Edits to a minibinder against a DUF2844 domain-containing protein

The target is a DUF2844 domain-containing protein, or possibly one domain of it, from a Gammaproteobacteria bacterium. Its site combines a largely hydrophobic N-terminal helix with loops and strands that offer aromatic side chains and exposed backbone.

Target sequence: MTPLSSQRVRAFARLLAPIALSVALPSITQAALGGTEASVEVDRVRMKAALKTSQTALYTVHEMQTPSGITVREFVSPAGVVFAVTWQGPFMPDLRQTLGAYFPIFQTAPPTARFGHSHLMVERSDLVVRSGGHLRSFFGLAYVPRLVPAGVAADQLK

Starting binder, 64 residues in three helices: DEEEDFINFVIFAYSKLFGEPVGEERIKEIKEFYEEYKKEGLTYEDVKEVYDELTKEVERLRNQ

Backbone model:
């Protein structure tokens, strides 16, 4: 049956869709993931974040604290490219900004595992996104496998 | 709890489809929709079906 089911589906789609279609066009000129050291400062300004930078032998970490309480970390390889981003906080971050040019790939890619209420994962050869948690305690990781520097276990970044 | 799981799913769906964070005003709208959802007998699979259709629509708009 199914006229009733169609009405319910349409009502739910209206909840999700009407404003977001105008923002579904990606900000292709903006990029955290896949960006450079210079793009980190642009990202900080957009997030209105406090920035703290640290270095390891294998990469640089730029940790950004947003006013809404989200911690976003951008990981820069020796080649000068942001190869991974992590987040943790009470809300999901803006994934258009966090994933940059990779957001359209993420947006249309089918989830690797059954889409559920506690996790969202996309695992492709060109992009991995793993997100989990719940309202007030979200966390996640995104990385581009081909950009990960040698010796780095990207799936263990925090 | 069932309401919390629904809200979480919608938050993840919204993030996947649109990227924008879900703030307090949108959470209130999602809660109001949940009350209607319970009355109408919507299931998790109905929500997933809507997500799949919106994903196709977004892809079509990007290919114009």

Every structure and binding outcome described here is computed, not measured. Each variant is built on and compared with the best design so far, called the reference. Edited positions always belong to the binder.

1. The first variant carries F9L and F33I. Binder F9 rests on target F115 and G116, and binder F33 on target A11, F12 and L15. With these edits, the binder is predicted to bind about equally well, and the reference stays. L9 keeps both partners, while I33 keeps only target L15, suggesting that sizeable aliphatic residues can substitute for these rings.

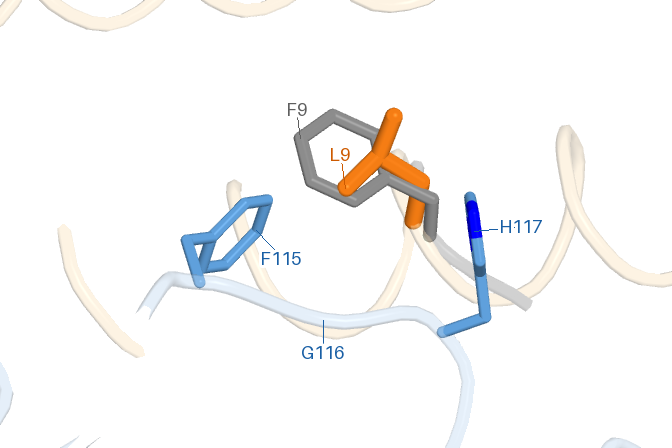
F9L beside target F115, G116 and H117, with the old side chain gray, the new one orange and target residues blue. Each close-up shows one of several predicted models, with close polar atoms joined by dashes; the description keeps to bonds found in a majority of the models.

2. F18Y changes a helix 1 residue lying against target L16 and A20, and V22W a loop residue grazing target F91. On this prediction, the pair would weaken binding, so it is dropped. Y18 hydrogen-bonds to the backbone of target L16 and A17, while W22 gains nothing. The hydroxyl may suit this nonpolar patch poorly, or tryptophan may strain the loop.

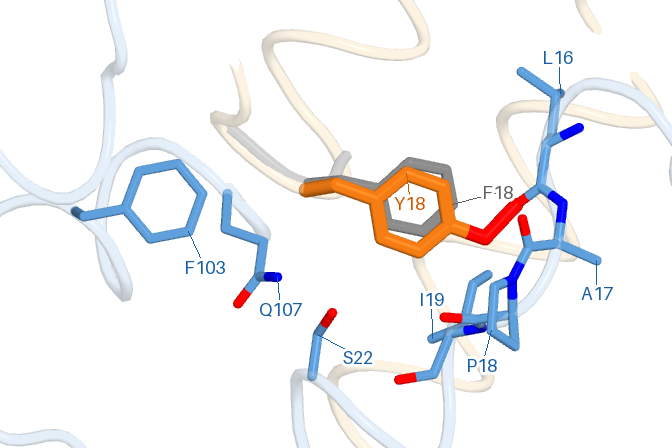
F18Y beside target L16, A17 and P18.

3. F18I alters the same phenylalanine, and D46W replaces a helix 3 aspartate skimming target S5 and R8. The edits are expected to leave the complex about as stable, and neither is kept. I18 meets target P18 and I19, and W46 meets target L4, R8 and F12. More nonpolar contact is apparently not enough by itself.

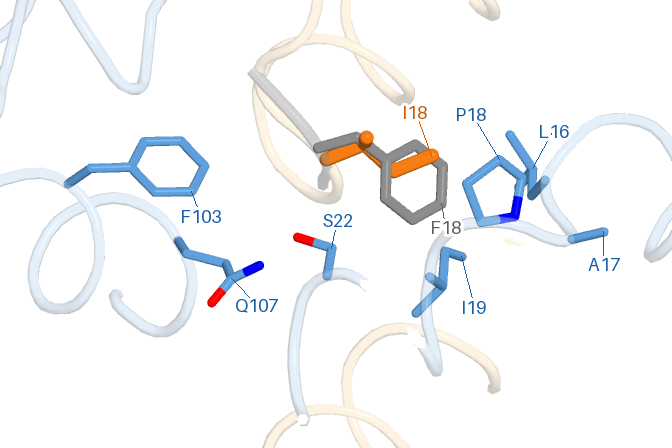
F18I beside target L16, P18 and I19.

4. K16H comes with T55V. Binder K16, in helix 1, hydrogen-bonds to the backbone of target F106, Q107 and A109, while binder T55, in helix 3, has no stable partner. Modelled binding rises, and this variant becomes the reference. H16 retains those bonds and adds packing on target Q107 and P111, and V55 also reaches that proline. Covering it without sacrificing the bonds may explain the gain.

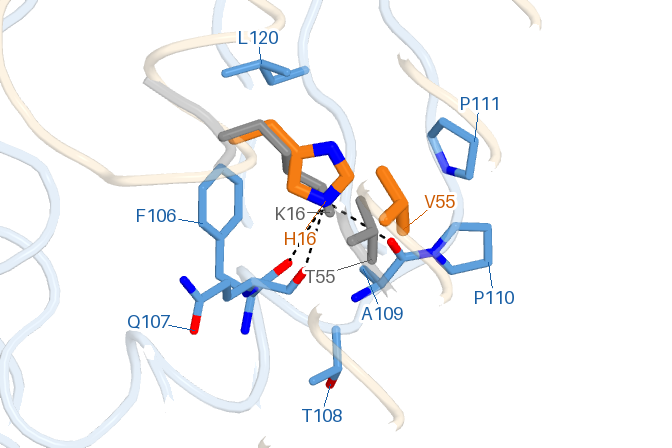
K16H and T55V beside target F106, Q107, A109 and P111.

5. Y14L and L61V shorten two side chains: Y14 touches target L16 and I19, and L61 touches target V23. If both edits are made, the binder is predicted to bind far worse, and they are discarded. L14 retains only target I19, and V61 loses contact. Reduced coverage of the target's N-terminal helix is a plausible cause.

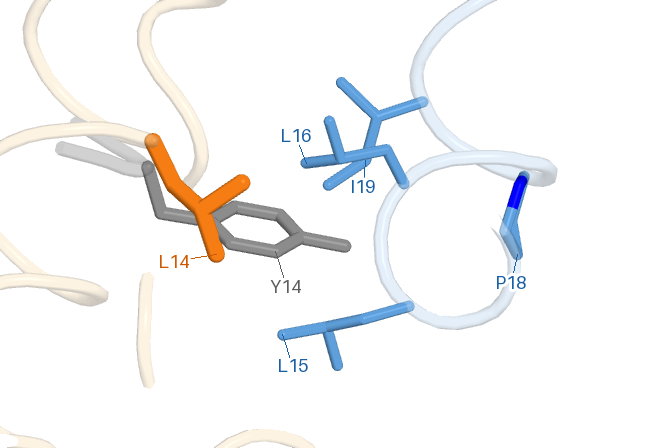
Y14L beside target L15, L16 and I19.

6. F12H is paired with R26P. Binder F12 fills a pocket that includes target M92, L120 and F138, while binder R26 brushes target L15 and P18. On this prediction, binding would be much weaker, so the reference stands. H12 remains in the pocket and hydrogen-bonds to target S131, but the binder shifts on the target. Proline may distort helix 2, although the two effects are not separated.

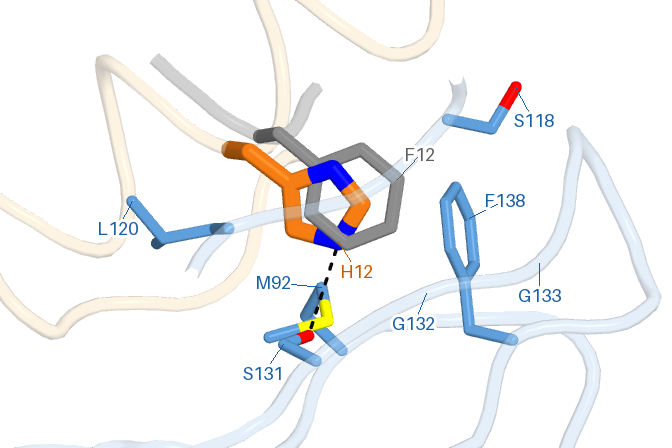
F12H beside target M92, L120, S131 and F138.

7. H16I replaces the histidine bonded to the backbone of target F106, Q107 and A109, and E59H a glutamate resting on target T108. The edits are expected to weaken the complex greatly and are not retained. I16 still packs against target F106, P111 and L120, while H59 has no steady partner. Isoleucine's side chain cannot hydrogen-bond, which probably contributes to the loss.

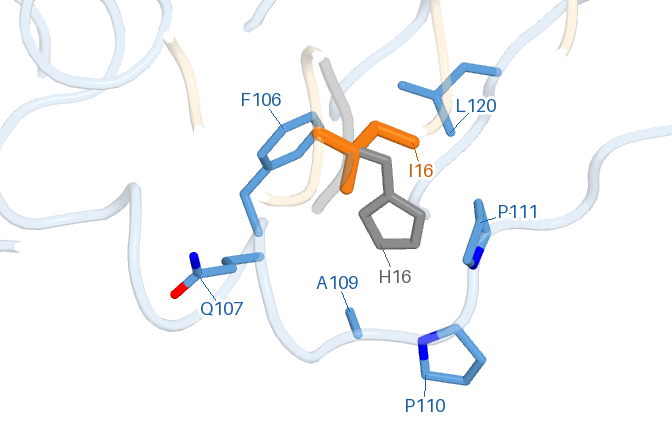
H16I beside target F106, Q107, A109 and L120.

8. D5S and F9S place serines in helix 1. Binder D5 grazes target F115 and G116, and binder F9 lies along target A113, R114 and F115. Binding drops in the model, leaving the reference unchanged. S5 makes no stable contact, and S9 reaches only target F115. Serine is probably too small and polar to cover this loop.

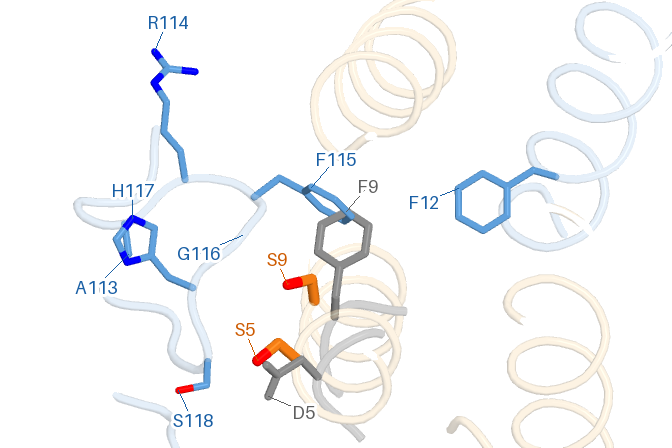
F9S and D5S beside target A113, R114, F115 and G116.

9. I11P accompanies R26A. Binder I11 contacts target F138, and binder R26 lightly touches target L15 and P18. With these edits, the binder is predicted to bind far worse, and neither is kept. P11 still meets target F138, but binder N8 loses its hydrogen bond to the backbone of target L135, and binder F9 loses target A113 and R114. Proline, lacking an amide hydrogen, likely disturbs helix 1.

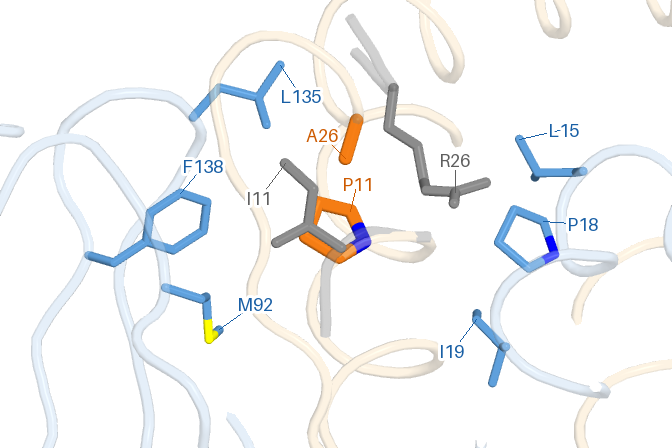
I11P and R26A beside target L15, P18, L135 and F138.

10. E40S is combined with Y51F. Binder E40 only skims target R8, whereas binder Y51 lies against target P111 and A113 and hydrogen-bonds to the backbone of target T112 and A113. The prediction is for weaker binding, so the pair is set aside. F51 contacts target F12 instead, and S40 has no steady partner. The missing hydroxyl may have tethered helix 3 to the target loop.

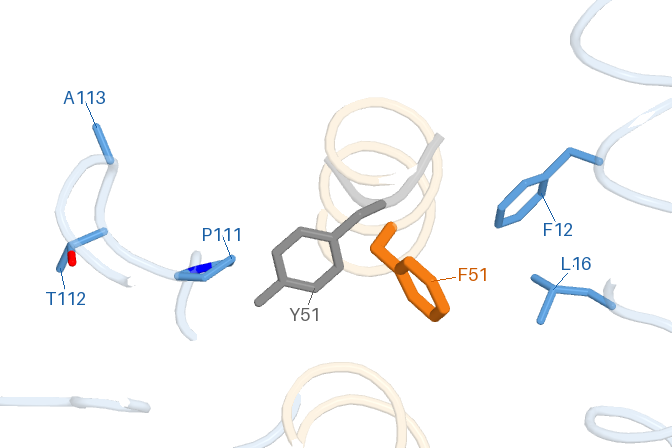
Y51F beside target F12, P111, T112 and A113.

11. N8D and M18, introduced by F18M, lie toward opposite ends of helix 1. Binder N8 touches target H134 and bonds to the backbone of target L135, while binder F18 contacts target L16 and I19. The edits are expected to strengthen the complex, and both enter the reference. D8 keeps its contacts and adds a hydrogen bond to target H134, while M18 spans target P18, I19 and S22. The carboxylate's extra bond, methionine's flexible fit, or both may be responsible.

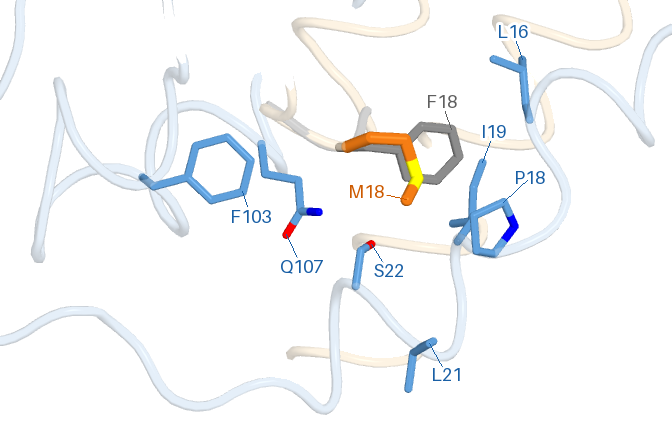
F18M beside target L16, P18, I19 and S22.

12. F9A and F33V remove two rings: F9 covers target A113, R114 and F115, and F33 covers target A11, F12 and L15. Computed binding falls, and the reference stays. A9 scarcely reaches target F115, and V33 trades target F12 for R14. Since leucine and isoleucine are tolerated in variant 1, side-chain size probably matters at one or both positions.

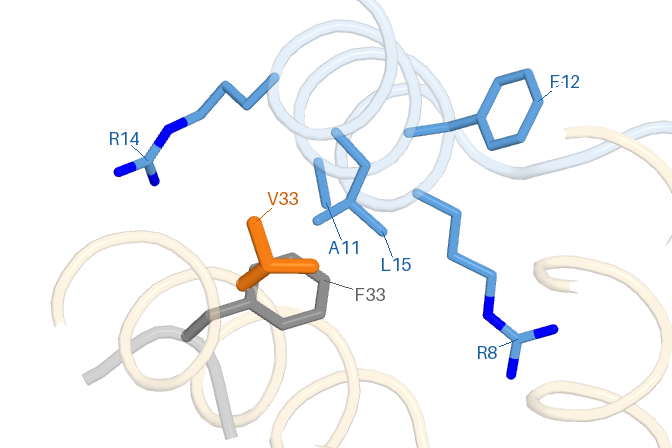
F33V beside target A11, F12, R14 and L15.

13. V55I and R62K both lie in helix 3. Binder V55 touches target P111, and binder R62 contacts target V23, P104 and T108, bonds to Q107 and sits near the like-charged R96. If these edits are made, the binder is predicted to bind far worse, so both are dropped. I55 keeps its partner, but K62 retains only target Q107 and T108. Arginine's broad guanidinium group may bridge surfaces that lysine cannot, though isoleucine's added bulk could also contribute.

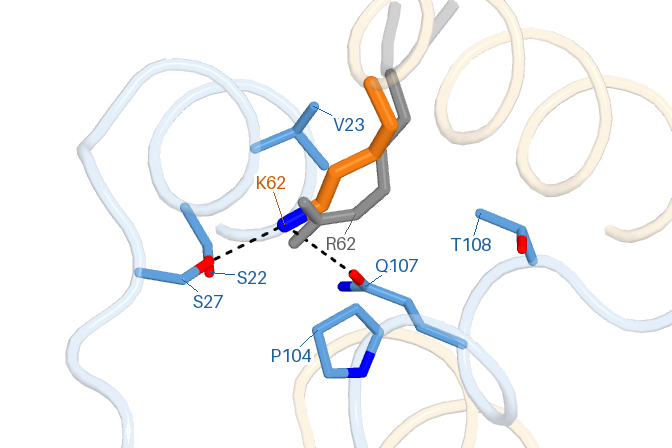
R62K beside target V23, P104, Q107 and T108.

14. I11T and F12H alter neighbors in helix 1. Binder I11 touches target L135 and F138, and binder F12 occupies the pocket by target M92 and L120. On this prediction, binding would be stronger, and the variant becomes the reference. T11 meets target M92 and F138, while H12 stays in the pocket and hydrogen-bonds to target S118. A polar ring may suit this partly polar site, which points toward R26P as the liability in variant 6.

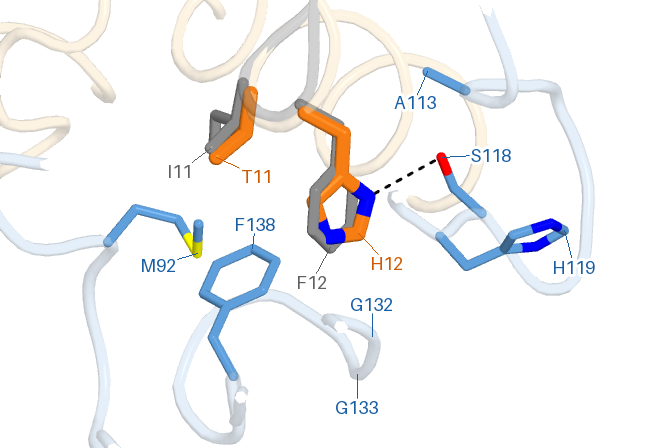
F12H and I11T beside target M92, S118 and F138.

15. P21E changes a loop proline resting on target D94, and E59K reverses a charge at the edge of target T108. Modelled binding holds roughly steady, and the edits are not adopted. E21 adds contacts with target I70 and P93, while K59 remains peripheral. The contacts do not explain why the added packing brings no gain.

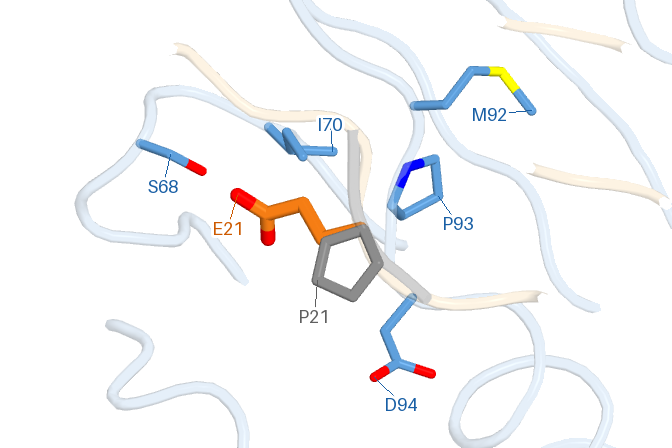
P21E beside target I70, P93 and D94.

16. H12L replaces the pocket histidine bonded to target S118, and K31E a helix 2 lysine grazing target L135. With both edits, the binder is predicted to bind worse, and the reference stands. L12 loses the hydrogen bond and the packing on target M92, L120 and F138, while E31 makes no stable contact. The pocket appears to prefer a flat ring.

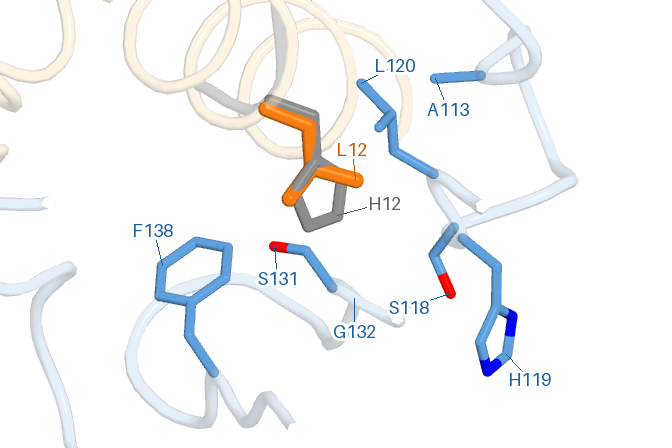
H12L beside target S118, H119, L120 and F138.

The best design is variant 14, which carries N8D, I11T, F12H, K16H, F18M and T55V. It is predicted to bind far better than the starting binder, and its interface is modelled with confidence.

Final sequence: DEEEDFIDFVTHAYSHLMGEPVGEERIKEIKEFYEEYKKEGLTYEDVKEVYDELVKEVERLRNQ

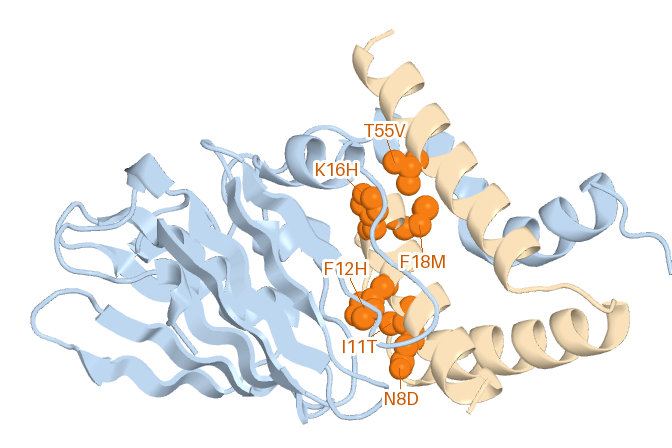
The final complex, with the target pale blue, the binder pale orange and side chains that differ from the start as orange spheres.

The predictions favor an interface built on binder helix 1, although paired edits leave individual contributions uncertain. Position 8 suits a hydrogen-bond acceptor near target H134. Position 12 suits a ring, best as histidine alongside binder T11, and position 16 a residue that both packs and bonds to the target backbone. Binder positions 9 and 33 favor sizeable hydrophobic residues, with tyrosine at 14 and methionine at 18 covering the target's N-terminal helix.

On binder helix 3, the predictions favor tyrosine at 51 for backbone bonding, valine at 55 against target P111, and leucine at 61 and arginine at 62 near target V23. They disfavor prolines within helices, small replacements for large packing residues, and the loss of side-chain hydrogen bonds to the target backbone.